Nanobody substitutions against a bacterial Cro/CI family regulator

The target was a bacterial transcriptional regulator of the Cro/CI family, possibly just one domain of it. The site was a largely helical surface with a short loop running through it.

Target sequence: MKNKSDFKEFIGKHYGTQTRMAKELGITAATINGWIKRNPRGILKYAPEIVKDKNVTASQIVWEVMHHERYLQE

Starting nanobody: QVQLAETGGGLVQPGGARTLSCAASESISNFYVMGWYRQAPGKPRELVAEIFLNGFKEYGDSLKGRFTISRDNAANTVNLQMNNLAPEDTALYYCNALWVGRRDFGLYWGQGTQVTVSS

The predicted pose of the binder on its target:
């Protein structure tokens, strides 16, 4: 079974780039990089904006966070 | 085991109003998001409204501002106020809740409450 997280691909699918995501959410690209490298739960604070603007659900975002956390913990 | 119980359904006249309530078996503050969905016969289930723990609300596109979701911490319910009801609002209305834990998450559904808007 695949053990890699698709968290970066999720960001790419809905925003194109981390820089574009940062601009749309009103945060820095460094913040998003921190989610990818250390603390993916940080995205949950912004889930309301993401679900409002993109074709995703809150449960889909939570799924991506939980899988990425497992990847980071190995 | 989280239990969700919907109340407030029934028969209503066109133009009428109705409030649905969703009671949870544990504190509603334990859920990252709670919401309401509906399903009419022959149609897919669709989002009506949801409210996040931080208070942000999201509504389905087809509601024309007629519905309002709110959280009542004292009653431990999430409520859906429905105004100016029309026959197209006839559906089975479901409450749901998304719980987020340290290692997992859970999506829970109620049994549904029927709202029927008839002539």
């Amino acid at each position: 079974m695949k053990n890699k997280s698709d968290f970066k691909e999720f960001i790419g699918k809905h925003y194109g780039t981390q820089t574009r995501m940062a601009k749309e959410l009103g945060i820095t690209a460094a913040t998003i990089n921190g989610w990818i490298k250390r603390n993916p739960r940080g995205i949950l604070k912004y889930a309301p904006e993401i679900v409002k603007d993109k074709n995703v659900t809150a449960s889909q975002i939570v799924w991506e966070v939980m899988h990425h956390e497992r990847y980071l913990q190995e | 085991q989280v239990q969700l119980a919907e109340t407030g359904g029934g028969l209503v006249q066109p133009g009428g109003a109705r409030t649905l309530s969703c009671a949870a078996s544990e504190s509603i503050s334990n859920f990252y998001v709670m919401g309401w969905y509906r399903q009419a016969p022959g149609k897919p289930r669709e989002l009506v409204a949801e409210i996040f723990l931080n208070g942000f609300k999201e509504y389905g596109d087809s509601l024309k501002g007629r519905f309002t979701i709110s959280r009542d911490n004292a009653a431990n319910t999430v409520n859906l106020q429905m105004n100016n009801l029309a026959p197209e609002d006839t559906a089975l209305y479901y409450c749901n809740a998304l719980w987020v834990g340290r290692r997992d998450f859970g999506l829970y559904w109620g049994q549904g409450t029927q709202v029927t808007v008839s002539s």

Numbering is sequential along each chain and follows no antibody scheme. The target's helices presented nonpolar Leu44, Ala47, Pro48, Val51, Ala58, Val62, Trp63, Val65 and Met66 alongside polar Arg41, Lys52 and Ser59, while the loop supplied Asn55, Val56 and Thr57. At the start, binder Tyr32 hydrogen-bonded to the target's Leu44 backbone, binder Phe52 and Phe56 covered target Pro48, and binder Leu98, Val100 and Phe105 gathered around target Val62.

Every structure here, like every gain, loss or tie, was computed rather than measured. Each design was built from and compared with the baseline, meaning the best design up to that point.

1. N54S+F56G+V100A was predicted to weaken binding greatly, and no reliable complex emerged. In the baseline, CDR2 Phe56 rested on target Pro48 and CDR3 Val100 on target Val62, while binder Asn54 only grazed the surface. Trimming both nonpolar side chains probably cost useful packing, although the effects could not be separated.

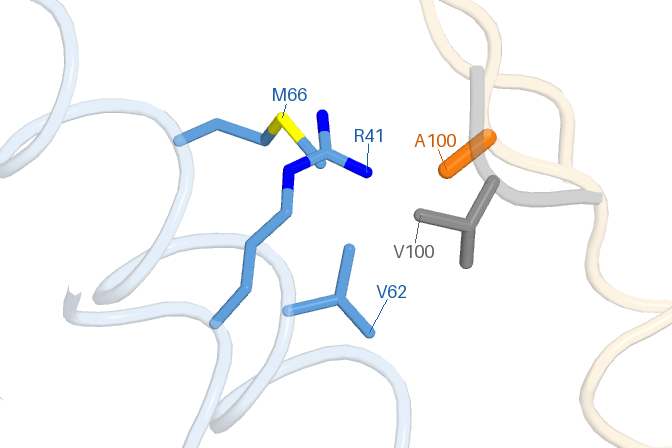
V100A overlaid on the baseline pose near target Arg41, Val62 and Met66, with the old side chain gray, the new one orange and target residues blue. These views use one predicted model apiece and draw its polar contacts as dashes; a bond that most other predictions lack is treated as absent in the text.

2. With E50I+F52L+V100L, predicted affinity was lower and the pose uncertain. The ring of binder Phe52 had spanned target Ala47, Pro48, Val51 and Ala58, a patch that leucine may cover less well. Removing the Glu50 charge or enlarging Val100 beside target Val62 could also have contributed.

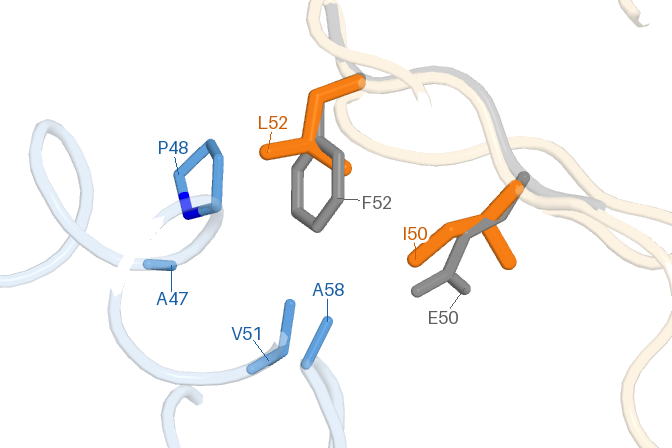
F52L and E50I overlaid on the baseline pose, with target Ala47, Pro48, Val51 and Ala58.

3. L107I was predicted to improve binding and became the baseline. Leucine at this CDR3 position had made no lasting contact, whereas isoleucine lay against target Val62 and Trp63. Its branch nearer the backbone may have helped the interface settle differently: framework Tyr37 and Leu47 now reached target Thr57, and binder Val33 met target Ala58. Some contacts disappeared, including that of binder Phe105 with Trp63.

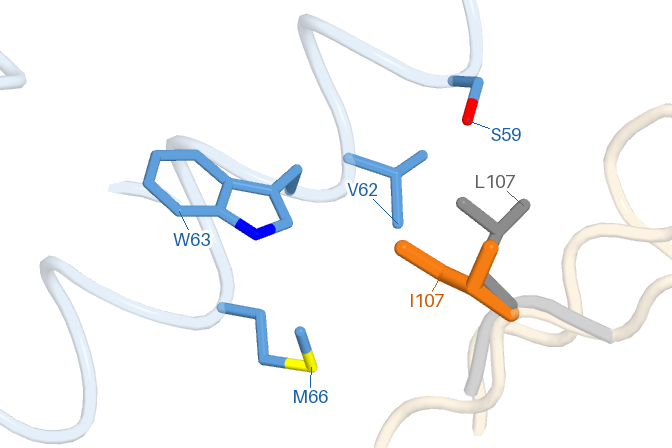
L107I with target Ser59, Val62, Trp63 and Met66, the old binder overlaid on the new pose.

4. E50F+R103P came out far behind in the prediction, without a dependable pose. In the baseline, binder Glu50 sat against target Ala58 and hydrogen-bonded to its backbone, a bond that a phenyl ring cannot make. Binder Arg103 only brushed target Arg41, but proline could have distorted CDR3.

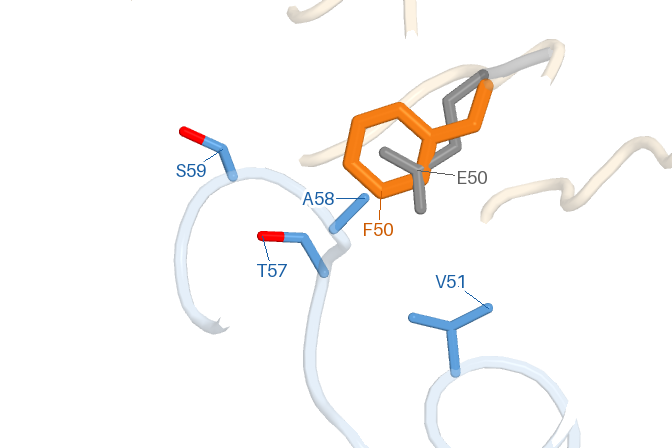
E50F overlaid on the baseline pose beside target Val51, Thr57, Ala58 and Ser59.

5. G101D left predicted affinity about the same and was not kept. This CDR3 residue hydrogen-bonded to target Arg41 through its backbone both before and after. The added negative charge brought no evident benefit, despite the nearby arginine.

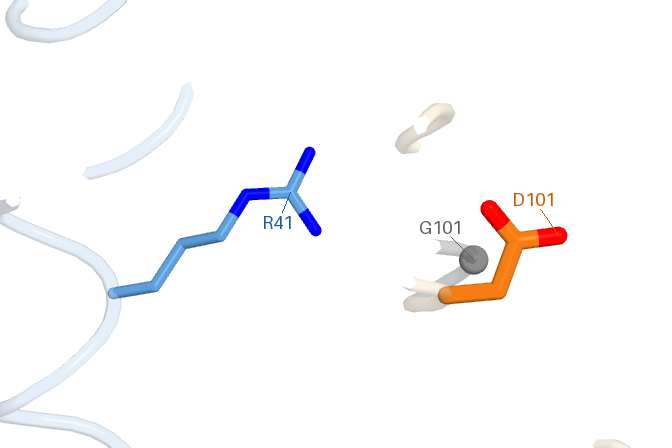
G101D beside target Arg41.

6. F105N was predicted to impair binding. In CDR3, Phe105 had lain across target Arg41, Val62, Val65, Met66 and Glu69. Asparagine kept the Met66 contact and hydrogen-bonded to Arg41 and Glu69, but left both valines. The new polar bonds apparently did not repay the lost hydrophobic coverage.

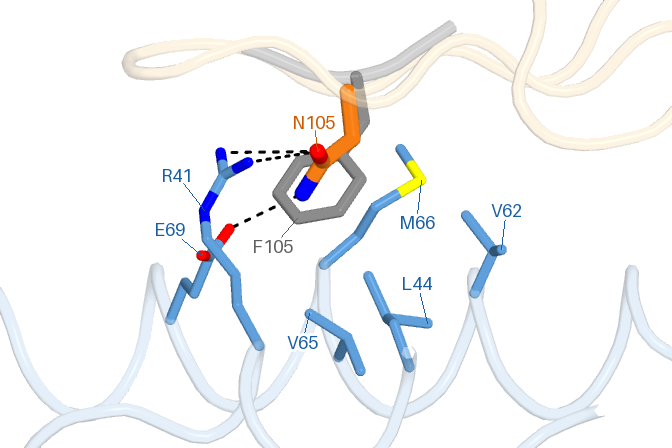
F105N among target Arg41, Leu44, Val62, Val65, Met66 and Glu69.

7. For Y32I+L98W+F105V, predicted affinity was much lower, and the binder could not be placed confidently. Isoleucine lacked the hydroxyl with which CDR1 Tyr32 could bond to the target's Leu44 backbone, and valine offered far less surface than Phe105. Tryptophan may also have crowded the space Leu98 occupied against target Ala58, Ser59 and Val62.

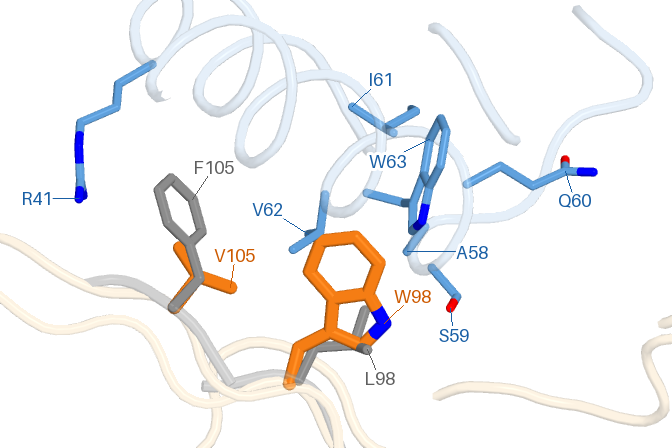
F105V and L98W overlaid on the baseline pose, with target Arg41 and Ala58 through Trp63.

8. E58N+G101R came out ahead in the prediction, and both substitutions were carried forward. The contacts did not explain why: CDR2 residue 58 still touched target Val51, and binder residue 101 kept its backbone bond to target Arg41. Both changes made the binder more positive, but neither was tested alone.

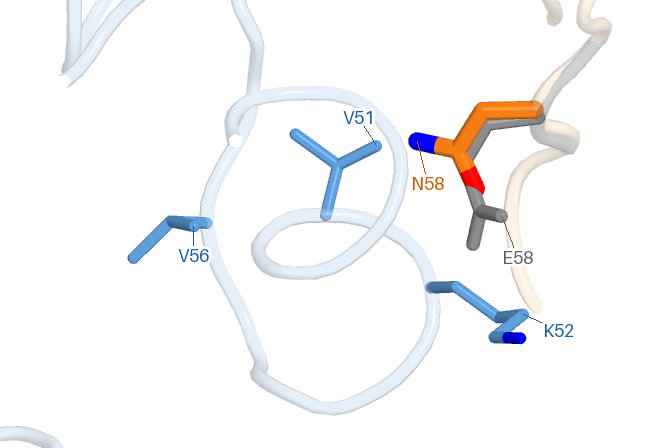
E58N near target Val51, Lys52 and Val56.

9. K57T+D104L was predicted to weaken binding. CDR2 residue 57 had no persistent target contact in either form, and CDR3 residue 104 only skimmed target Arg41 before and after. The cause was therefore not visible in the contacts.

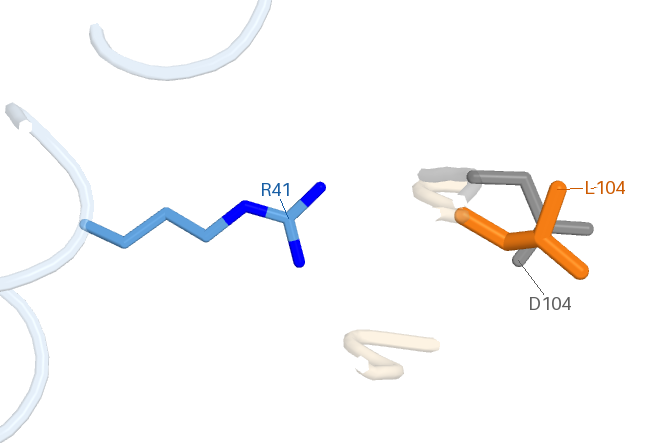
D104L beside target Arg41.

10. E50Y+R101W gave a much lower predicted affinity and no trustworthy pose. As in design 4, an aromatic ring replaced the binder glutamate that bonded to the target's Ala58 backbone, suggesting a poor fit there. The bulky tryptophan might equally have disturbed CDR3 near target Arg41.

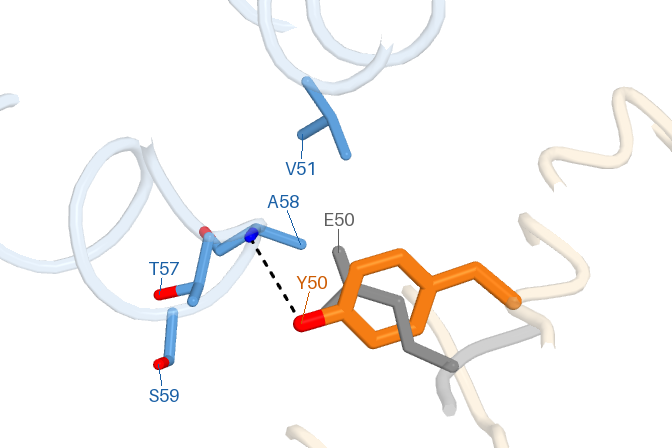
E50Y with target Val51, Thr57, Ala58 and Ser59.

11. F56V+W99S was predicted to strengthen binding, making it the new baseline. The smaller binder Val56 stayed on target Pro48 and exchanged target Val51 for Lys52, while CDR3 residue 99 made no stable contact either way. Framework Tyr37 gained a hydrogen bond to target Ser59, and binder Glu50 and Phe105 reached target Thr57 and Leu44, respectively. These gains may have outweighed reduced packing on target Val62 and the loss of binder Arg101's backbone bond.

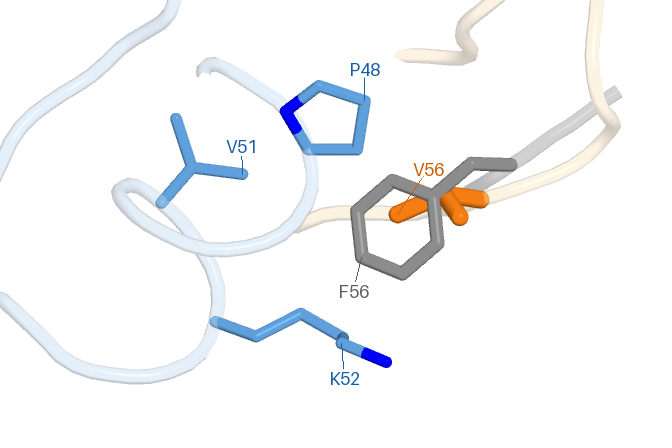
F56V beside target Pro48, Val51 and Lys52.

12. L98H+I107M came out behind in the prediction. Binder His98 added a hydrogen bond to target Ser59 but gave up leucine's contact with target Ala58. Binder Met107 merely grazed Ser59, where isoleucine had pressed against both it and target Val62. As in design 6, a new hydrogen bond seemed not to compensate for lost packing.

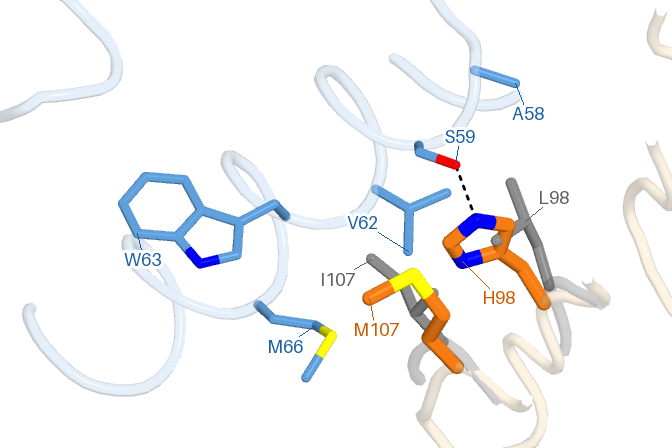
L98H and I107M with target Ala58, Ser59, Val62, Trp63 and Met66.

13. V33I+I107L was predicted to impair binding severely. CDR1 Ile33 still touched target Ala58, but binder Leu107 retained only target Val62, and binder Leu98 lost its hold on Ala58 and Ser59. Undoing design 3 probably contributed, and the larger residue 33 may have pushed its neighbours off the helix.

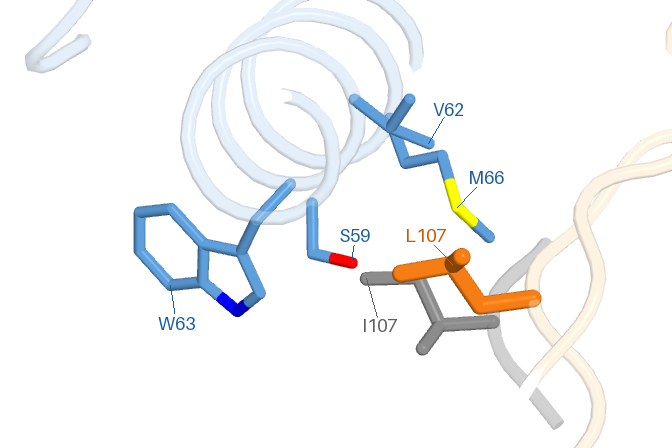
I107L near target Ser59, Val62, Trp63 and Met66.

14. With E50P+R102P+F105L, predicted affinity was far lower and no convincing pose remained. Proline removed the Glu50 side chain that lay against target Thr57 and Ala58, while leucine shrank the broad hydrophobic surface of binder Phe105. Either proline could also have strained the binder's backbone.

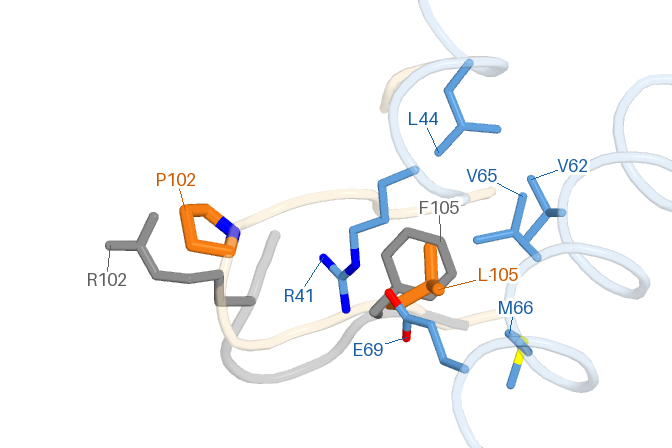
F105L and R102P with target Arg41, Leu44, Val62, Val65, Met66 and Glu69.

15. L98I came out roughly level in the prediction, so the baseline kept leucine. Both isomers contacted target Ala58, Ser59 and Val62, suggesting that size and hydrophobicity mattered more than branching at this CDR3 position.

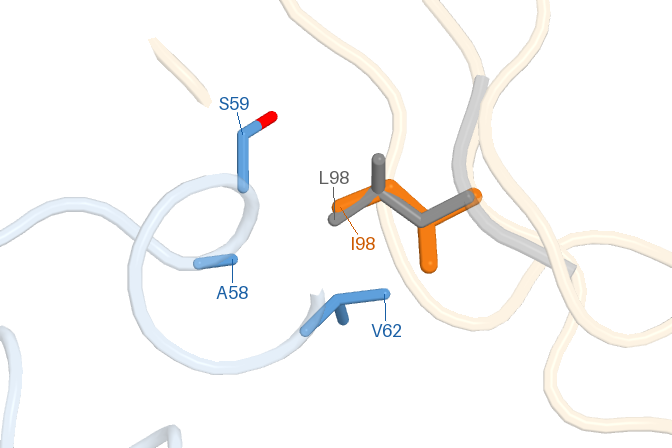
L98I against target Ala58, Ser59 and Val62.

16. N54P+G106L was predicted to weaken binding sharply. The original residues had only faint contacts, with target Pro48 and Met66 respectively, and these vanished. Despite some gains elsewhere, binder Tyr37 and Asn96 lost hydrogen bonds to target Thr57 and Ser59, respectively. Adding proline and removing glycine both restrict a backbone, so altered loop shapes were a plausible cause.

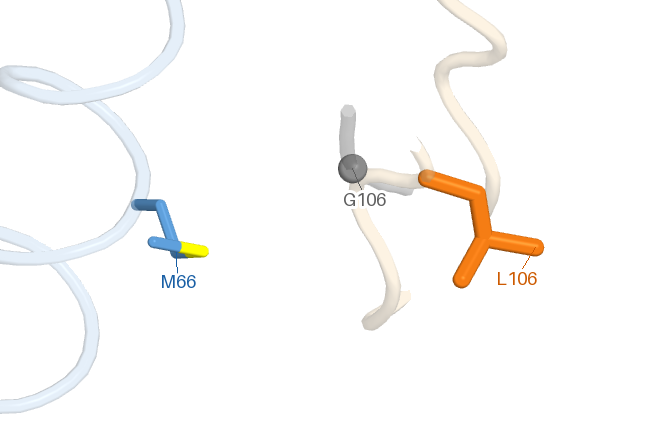
G106L near target Met66.

17. V33L+N58E+L98F fell far behind in the prediction, with no reliable placement. Binder residues 33 and 98 had both abutted target Ala58, so enlarging them together may have overfilled that space. Glutamate also replaced binder Asn58, which in the baseline hydrogen-bonded to the backbone of target Val56.

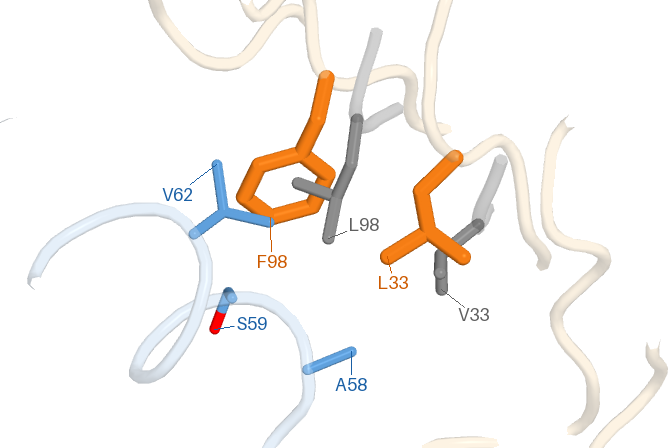
L98F and V33L with target Ala58, Ser59 and Val62.

18. N58I+L98G+I107S had a much lower predicted affinity, and the pose moved. Binder Ile58 spread over target Pro48, Val51 and Lys52 but lost asparagine's hydrogen bond. Gly98 and Ser107 largely abandoned target Val62, although the serine bonded to target Ser59. Framework Tyr37 lost its hydrogen bonds too, perhaps because hollowing out the nonpolar centre let the binder slide.

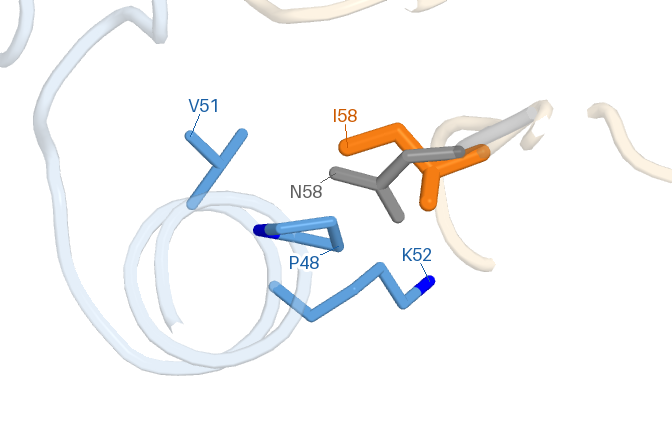
N58I with target Pro48, Val51 and Lys52, the old binder overlaid on the new pose.

19. V33A+K57T+L98I was predicted to improve binding and was kept. Binder Ala33 eased away from target Ala58, Ile98 preserved leucine's contacts, and the backbone of binder Thr57 gained a hydrogen bond to target Lys52. L98I alone had been neutral, and K57T had appeared in a losing pair without that bond. The new bond or extra room near Ala58 may have helped, but the credit belonged to the combination.

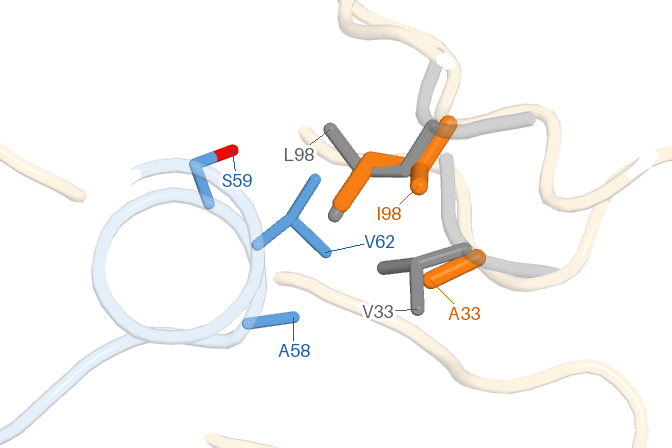
L98I and V33A beside target Ala58, Ser59 and Val62.

Design 19 was the best overall, with a confidently modelled interface, and it came out far ahead of the starting nanobody in the prediction. It carried V33A+F56V+K57T+E58N+L98I+W99S+G101R+L107I.

Final sequence: QVQLAETGGGLVQPGGARTLSCAASESISNFYAMGWYRQAPGKPRELVAEIFLNGVTNYGDSLKGRFTISRDNAANTVNLQMNNLAPEDTALYYCNAISVRRRDFGIYWGQGTQVTVSS

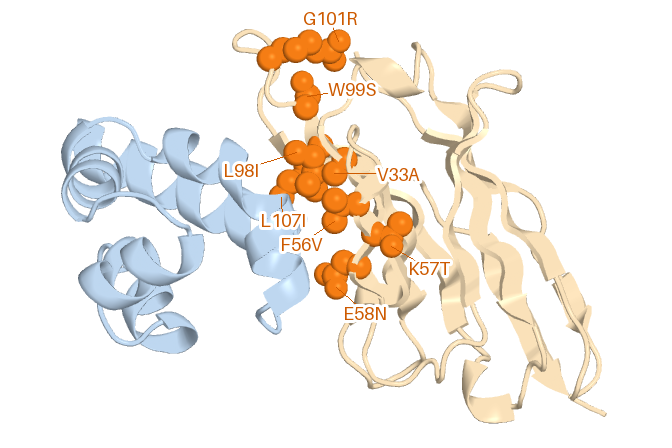
The whole final complex, with the target pale blue, the binder pale orange and side chains that differ from the start as orange spheres.

Against this target, the predictions favored closely fitted nonpolar packing along the helix from Ala58 to Met66. On the binder, that meant leucine or isoleucine at 98, phenylalanine at 105 and isoleucine at 107, choices supported by single substitutions. Binder Tyr32 on target Leu44 and binder Phe52 on the patch around target Pro48 persisted in every baseline, while valine sufficed at binder position 56 and alanine at 33.

Around the target's loop, the predictions favored hydrogen-bonding partners: binder Tyr37 and Asn96 toward the target's Thr57 and Ser59 region, and binder Glu50 and Asn58 toward its backbone. They disfavored trading central hydrophobic packing for polar contacts. Designs with aromatics at binder positions 50 or 98, larger residues at 33, or new prolines in the CDRs also fared poorly, although those substitutions were only ever tested alongside others.